Researcher: A lysine on a helix stands out at this site on our target, a 4Fe-4S dicluster domain-containing protein from Bacillota.

The target sequence is: MDIKQEKPLTEKTEKPHPLSAMPKSKHIVVDTEACGGCLTCEFACSARHFEGVCNADYSAIQIGADMLDYHFDAAVCRQCRSASCVAVCKKGALKFDEHTGARYVDKELCIGCGLCVKACPFSDEKNPLIRRVRIGKKQVIVKCDLCHGFEDGPLCIKICPKQAVSLK

The starting nanobody, numbered sequentially along its chain, is: EVQLVESGGGLVQAGGSLRLSCVASGITIGSNTLAWYRQPPGNERDWVATINDSDIKYADSVKGRFTVSRDNAKNTLYLQMNSLEPEDTATYYCWDTDNRIWGQGTLVTVSS

Predicted starting complex, target first:
């Protein structure tokens, strides 16, 4: 009986969505004072998202070390509520997960062009929140998606032995 | 030294208009991919609009009300803001994607 409903969603409206109406997306944060630099979160992230491969370069969360001070920094996508990476994607591959608020890459649509990497003003070589990574013969975009598609949520939080990783 | 300097911010009543300018020095902005961002009080910096050549994209929250343009002769990027609402209150920044530099920002306050 739901044969076909032509529900006009937003196709003719010119009303802008107020910024205050968008929900604030959660994102992964690392307590860098608590972090011990073990990289367990990186290998868990890589293994979950790349079929068991443990390669830190495939991890969306990146832990950097200042070995002189034993200080650790963390780079992970901030899940912007208004995101330039989404806007520049010509394939529409950056999607929104309404349940978690994550921006995730649809691997079937993504061609690995890297426009989103260039567009992100918060990401650079020192603070790599989003990266283009060569995996085999493909260029793949690696960024945190709050473990989109996994019902148990972000693995990096659960596996951190110092409990330094959380969701804000 | 490459710099971006925003100006044109101020206090305006809801429903009003402002035009922001971002003047570049030390570079020519003609073909660069440029963007406007804004940081509302107590919030993170949010994307507003991007211009790449003649391809302009807007955040949903400003589409239809804000217009980006550039004047290559003046080496300046503009943001025309119409029908302003209190939630547009923020510090507005320009961003040059190619050179990866921010301006220092200009404050826009929209009163009810």
């Amino acid at each position: 009986m739901d044969i076909k409903q032509e529900k006009p969603l937003t196709e003719k409206t010119e009303k802008p969505h107020p910024l205050s109406a968008m929900p604030k997306s959660k994102h992964i944060v690392v307590d860098t004072e608590a972090c011990g630099g073990c990289l367990t979160c990186e290998f868990a992230c890589s293994a979950r998202h790349f079929e068991g491969v443990c390669n830190a370069d495939y991890s969306a969360i990146q832990i950097g070390a200042d070995m002189l001070d034993y200080h650790f920094d963390a780079a992970v996508c901030r899940q912007c509520r208004s995101a330039s990476c989404v806007a520049v994607c010509k394939k529409g591959a950056l999607k929104f997960d309404e349940h978690t608020g994550a921006r995730y890459v649809d691997k079937e649509l993504c061609i690995g062009c890297g426009l989103c990497v260039k567009a992100c003003p918060f990401s650079d070589e020192k603070n790599p929140l989003i990266r283009r990574v060569r995996i085999g013969k493909k260029q793949v975009i690696v960024k945190c998606d709050l473990c989109h598609g996994f019902e148990d949520g972000p693995l990096c939080i659960k596996i951190c032995p110092k409990q330094a990783v959380s969701l804000k | 030294e490459v710099q971006l300097v925003e100006s044109g911010g101020g206090l305006v009543q809801a429903g009003g208009s402002l035009r922001l300018s971002c003047v570049a020095s030390g570079i020519t902005i003609g073909s660069n991919t440029l963007a406007w961002y804004r940081q509302p009080p107590g919030n993170e910096r949010d994307w507003v609009a991007t211009i790449n050549d003649s391809d302009i994209k807007y955040a949903d929250s400003v589409k239809g009300r804000f217009t980006v343009s550039r004047d290559n002769a003046k080496n300046t990027l503009y943001l025309q803001m119409n029908s302003l609402e209190p939630e547009d209150t923020a510090t507005y920044y320009c961003w040059d994607t190619d050179n990866r530099i921010w301006g220092q920002g200009t404050l826009v306050t929209v009163s009810s």

How do they meet?

Modeller: Every structure and outcome here comes from computation, and none from measurement. That lysine is the target's K118. In the binder's CDR3, T97 rests against it, D98 forms a salt bridge with it, and R100 hydrogen-bonds to the backbone of K118, C120 and S123. The binder's W95 and W102 lie against target P121, while its framework residues Y37, R45, D46 and W47 engage S84, F122, R81 and S82, respectively.

Researcher: What does A59→K + D98→G + R100→T do to the binder?

Modeller: The variant is predicted to bind far more weakly. No reliable pose emerges. Glycine cannot pair with the target's K118, and threonine lacks arginine's reach toward the backbone. A59, in CDR2, only grazes target S82 in the parent sequence. Lost CDR3 bonds are a plausible cause, though the replacements are not separated.

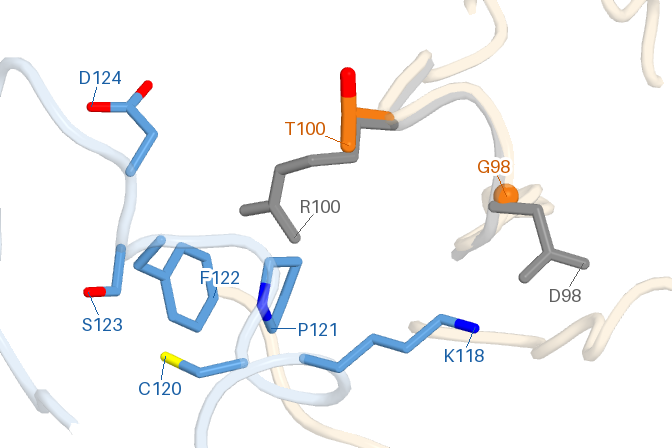
R100→T and D98→G near target K118 and C120 to D124, overlaid on the parent pose, with old side chains gray, new ones orange and target residues blue. Only one of the repeated predictions is pictured each time, with dashes for its possible hydrogen bonds; the discussion ignores those that don't recur across predictions.

Researcher: And A59→F + W95→L + D98→S?

Modeller: That is predicted to be very harmful. The binder has no dependable placement. Leucine offers target P121 less surface than tryptophan, serine gives up the charge facing K118, and phenylalanine adds bulk beside S82. Any of these could contribute.

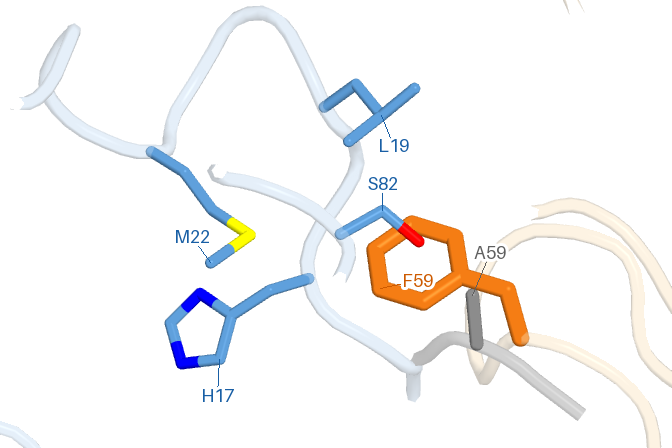
A59→F with target H17, L19, M22 and S82.

Researcher: What about T97→I alone?

Modeller: Much weaker binding is predicted. Isoleucine keeps threonine's contact with target K118 and adds A119, but the pose moves. The binder's D46 loses its salt bridge to R81, and its W47 loses a backbone hydrogen bond to S82. I infer that extra bulk here pushes the framework out of position.

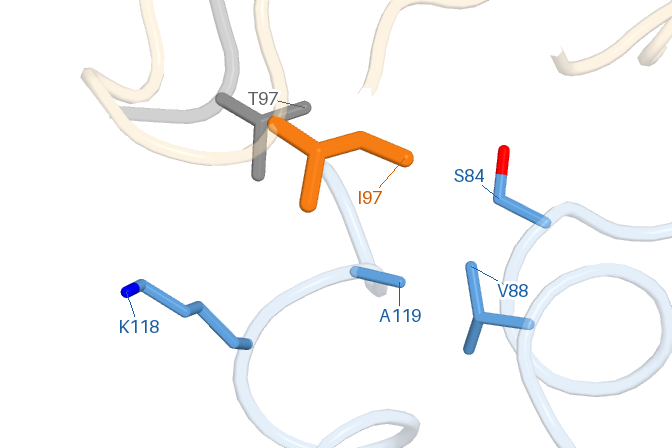
T97→I with target S84, V88, K118 and A119.

Researcher: How does R100→Q fare?

Modeller: It is predicted to be severely harmful, even on its own. Arginine's guanidinium group can donate hydrogen bonds to several backbone carbonyls, which suits the target stretch from K118 to S123. Glutamine is shorter and neutral, with fewer donors, and the variant finds no convincing pose.

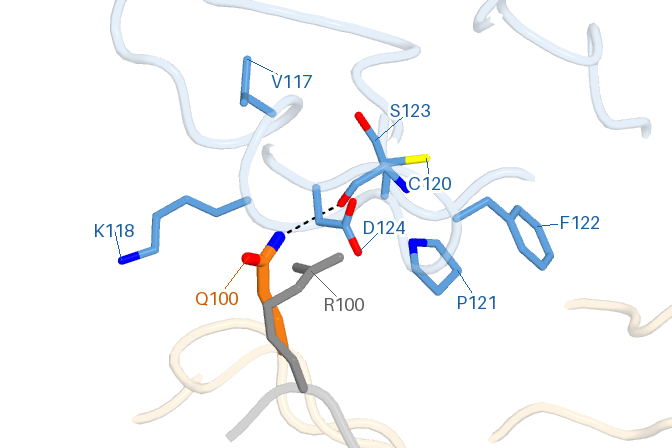
R100→Q with target V117, K118 and C120 to D124.

Researcher: Suppose we take W95→T + D98→Y + R100→Y.

Modeller: The variant is expected to bind much more weakly. Its position on the target is uncertain. The binder gives up a ring against P121, an acid beside K118 and the arginine that bonds to the backbone, and the tyrosines apparently cannot compensate.

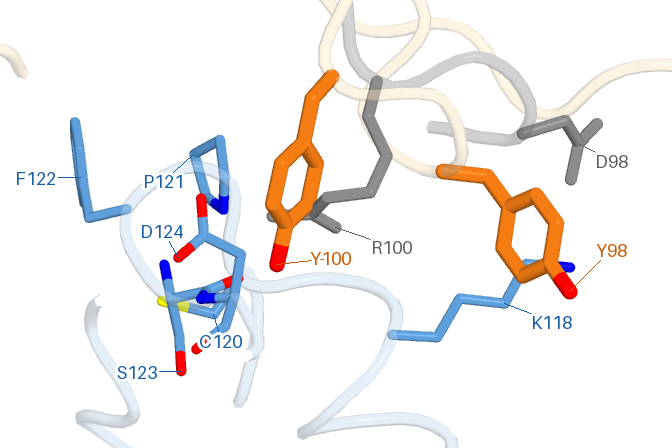
R100→Y and D98→Y near target K118 and C120 to D124, overlaid on the parent pose.

Researcher: And W95→I + D98→W + R100→S?

Modeller: These are also predicted to be very harmful. The same CDR3 side chains disappear, and no pose can be trusted. Tryptophan has no charge for the target's K118, and serine is very short, but the loss cannot be assigned to one replacement.

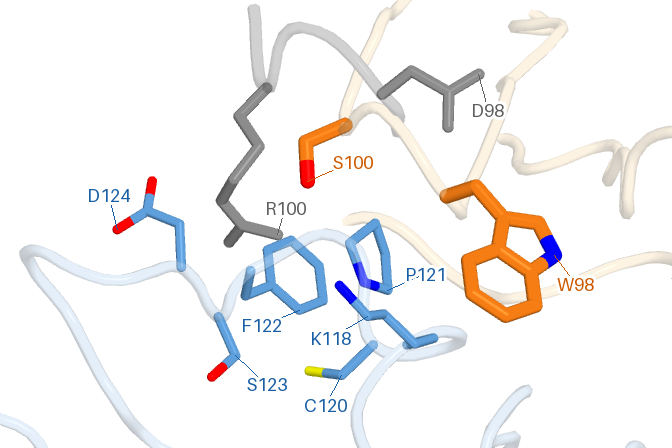
R100→S and D98→W with target K118 and C120 to D124.

Researcher: What happens with N52→I, in CDR2?

Modeller: It is predicted to bind more tightly, and becomes the parent sequence. Neither asparagine nor isoleucine holds a consistent contact with the target here, and the binder's S61 loses touch with target P18. The contacts do not explain the gain.

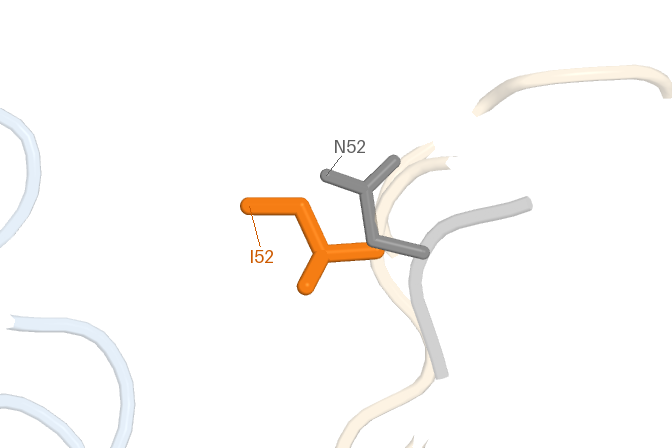
N52→I, with no target residue near enough to draw.

Researcher: On that parent sequence, what does R100→W do?

Modeller: The prediction is much weaker binding. Arginine now bonds to the target backbone at C120, P121 and S123, whereas tryptophan leaves the pose unresolved. Since both glutamine and tryptophan fall short, neither polarity nor size alone seems enough. The position probably needs arginine's flexible reach and multiple donors.

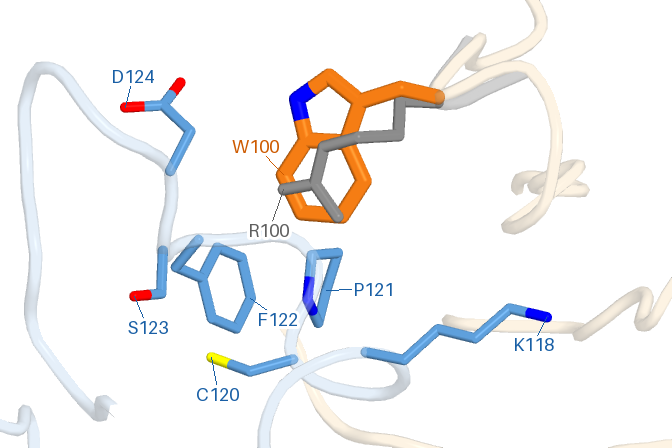
R100→W near target K118 and C120 to D124, overlaid on the parent pose.

Researcher: And T97→A?

Modeller: This replacement is predicted to be helpful, and is carried forward. Alanine only brushes target K118, where threonine rested against it, and the binder's S61 leaves target L19. However, the binder's I52 now meets L115, its K57 meets V88, and its W95 meets A119. Taken with the isoleucine result, this suggests that a small residue at 97 lets the surrounding surface settle closer.

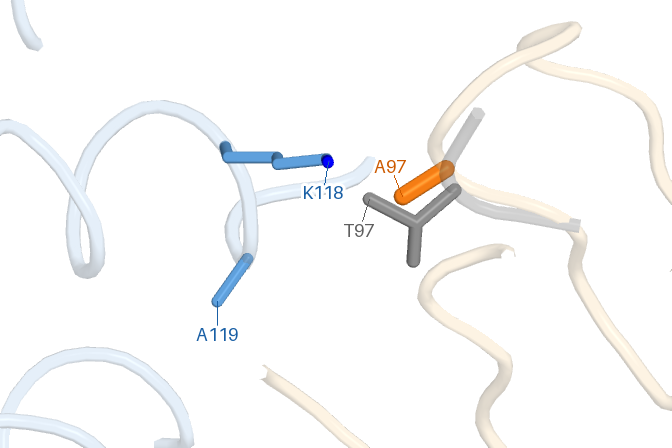
T97→A with target K118 and A119.

Researcher: What comes of T33→D + S54→G + K57→Y?

Modeller: Together they are predicted to bind more tightly, making a new parent sequence. In CDR1, aspartate keeps threonine's contact with target K118 and adds a salt bridge. In CDR2, tyrosine lies against A87 and V88 as lysine did, while position 54 has no lasting contact before or after. The binder's I52 also gains K118 and A119, and its D55 pairs with K90. A more acidic surface plausibly suits these target lysines, but no single replacement can take the credit.

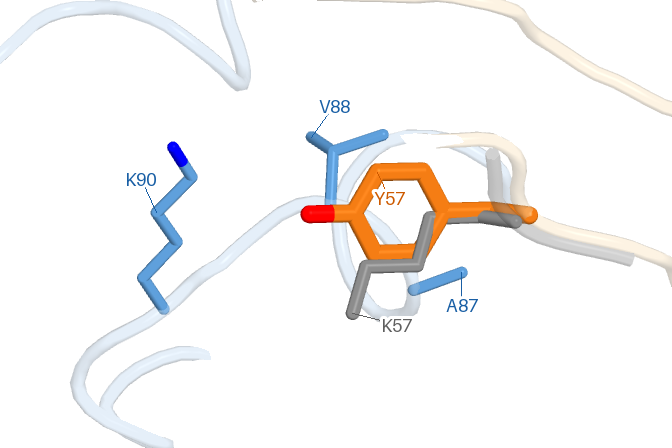
K57→Y with target A87, V88 and K90.

Researcher: Then D33→S + Y57→W + R100→T?

Modeller: That combination is predicted to be strongly harmful. Tryptophan keeps the contacts with target A87 and V88, reaches K90 and hydrogen-bonds to the A87 backbone. But serine loses the K118 salt bridge, and threonine loses the bonds to C120 and S123. The pose shifts, separating the binder's Y37 from S84 and F122, and its W47 from A83. Whatever tryptophan offers seems outweighed.

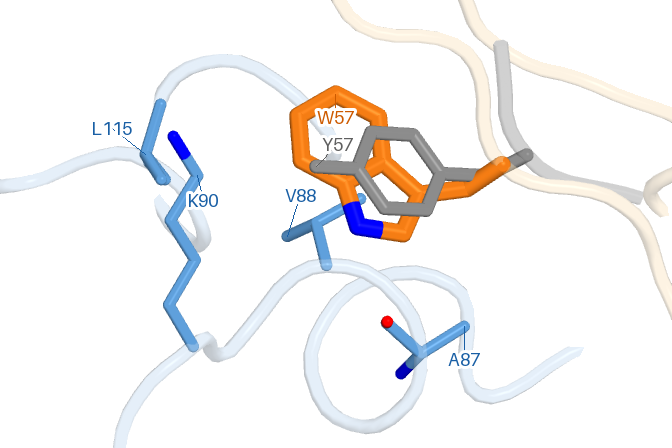
Y57→W with target A87, V88, K90 and L115.

Researcher: What about T50→V, in CDR2?

Modeller: Far weaker binding is predicted. Both side chains make only glancing contact with target S84 and V88, yet the binder moves. Its Y37 leaves F122, and its W47 trades a backbone hydrogen bond to S82 for another hydrogen bond to that residue. Valine has threonine's shape, so the hydroxyl may matter, although the contacts do not show how.

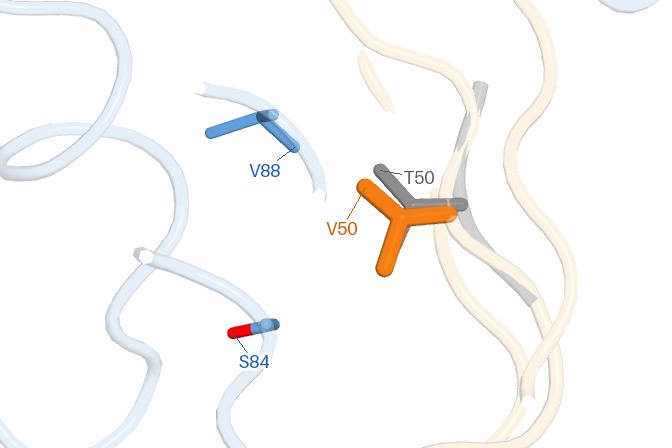
T50→V near target S84 and V88, with the earlier binder overlaid on the variant's pose.

Researcher: And D53→E?

Modeller: It is predicted to be harmless, with no clear gain, so the parent sequence stays. The longer acid in CDR2 keeps the salt bridge to target K90 and reaches L115, while the binder's I52 loses A119. Those changes may roughly cancel.

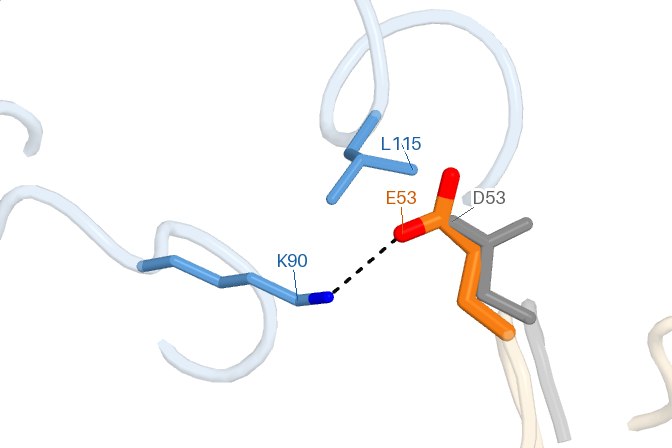
D53→E with target K90 and L115.

Researcher: How does D55→E compare?

Modeller: Predicted binding is essentially unchanged, and aspartate is retained. Glutamate gives up the salt bridge to target K90 and just skims that residue and T10. This bridge therefore looks dispensable, perhaps because the binder's D53 also pairs with K90.

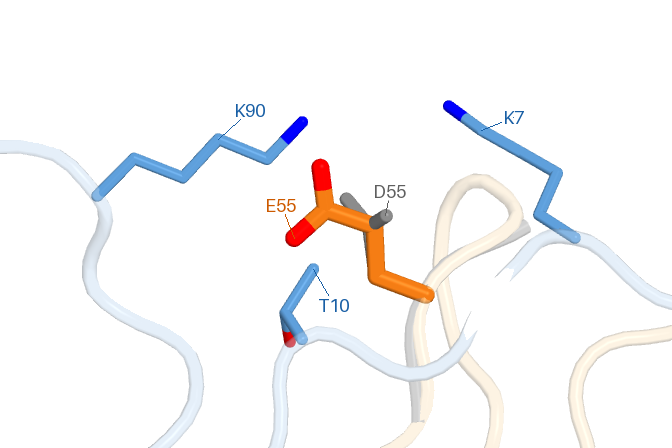
D55→E near target K7, T10 and K90, with the earlier binder overlaid on the variant's pose.

Researcher: What does Y57→T + D98→E + R100→G give?

Modeller: The variant is predicted to bind far more weakly. It has no credible pose. Threonine offers target A87 and V88 less surface, and glycine removes the side chain that bonds to C120 and S123. Glutamate preserves the charge facing K118, but its own effect is hidden among the other replacements.

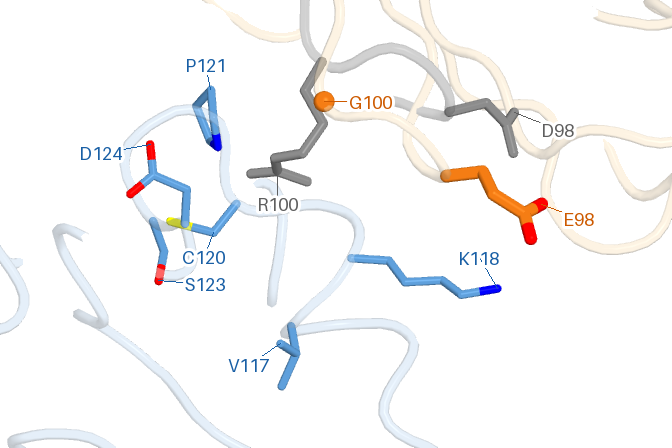
R100→G and D98→E with target V117, K118, C120, P121, S123 and D124.

Researcher: And D33→E + Y57→L + A97→D?

Modeller: This set is predicted to be highly harmful. The pose is undetermined even with the binder's R100 intact. Glutamate lengthens an acid already paired with target K118, leucine removes the ring over A87 and V88, and aspartate puts bulk and charge where alanine sat against K118. Crowding at 97 would fit the earlier variants, but is not isolated here.

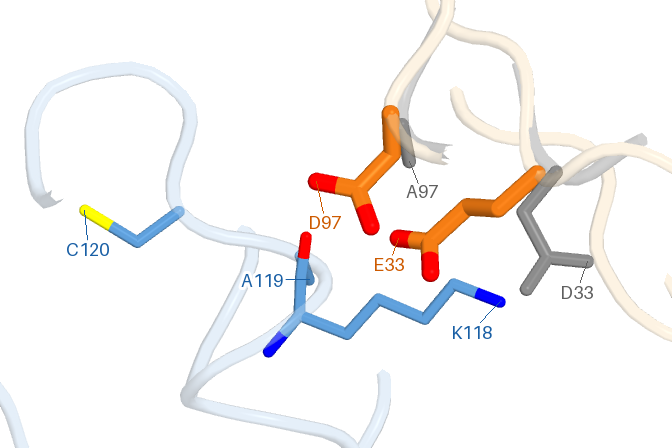
D33→E and A97→D near target K118, A119 and C120, overlaid on the parent pose.

Researcher: Which design comes out best overall?

Modeller: The one carrying T33→D + N52→I + S54→G + K57→Y + T97→A. It is predicted to bind far more tightly than the start, with a confidently modelled interface.

Its sequence is: EVQLVESGGGLVQAGGSLRLSCVASGITIGSNDLAWYRQPPGNERDWVATIIDGDIYYADSVKGRFTVSRDNAKNTLYLQMNSLEPEDTATYYCWDADNRIWGQGTLVTVSS

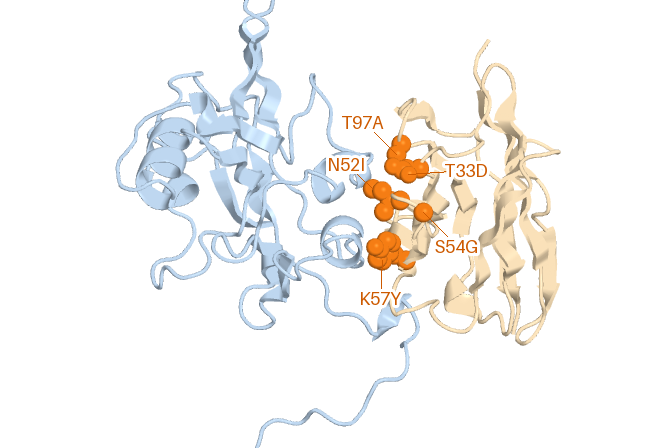
The final complex, with the target pale blue, the binder pale orange and side chains that differ from the start as orange spheres.

Researcher: So what does this target want from a binder?

Modeller: The predictions favor arginine at binder position 100, bonding to the target backbone at C120 and S123, and aspartates at 33 and 98 pairing with K118, though neither acid is tested alone. They favor a small alanine at 97 and a hydrophobic isoleucine at 52, which ends up against the target's V88, L115, K118 and A119. The best design also has tyrosine at 57 over A87 and V88, and acids at 53 and 55 near K90, where either length is tolerated.

The binder's W95 and W102 cover target P121, and its Y37, R45, D46 and W47 hold the stretch from R81 to A87 along with F122. The predictions argue against replacing the binder's R100, enlarging position 97 or exchanging T50 for valine, and against gaining a local contact at the cost of those framework interactions.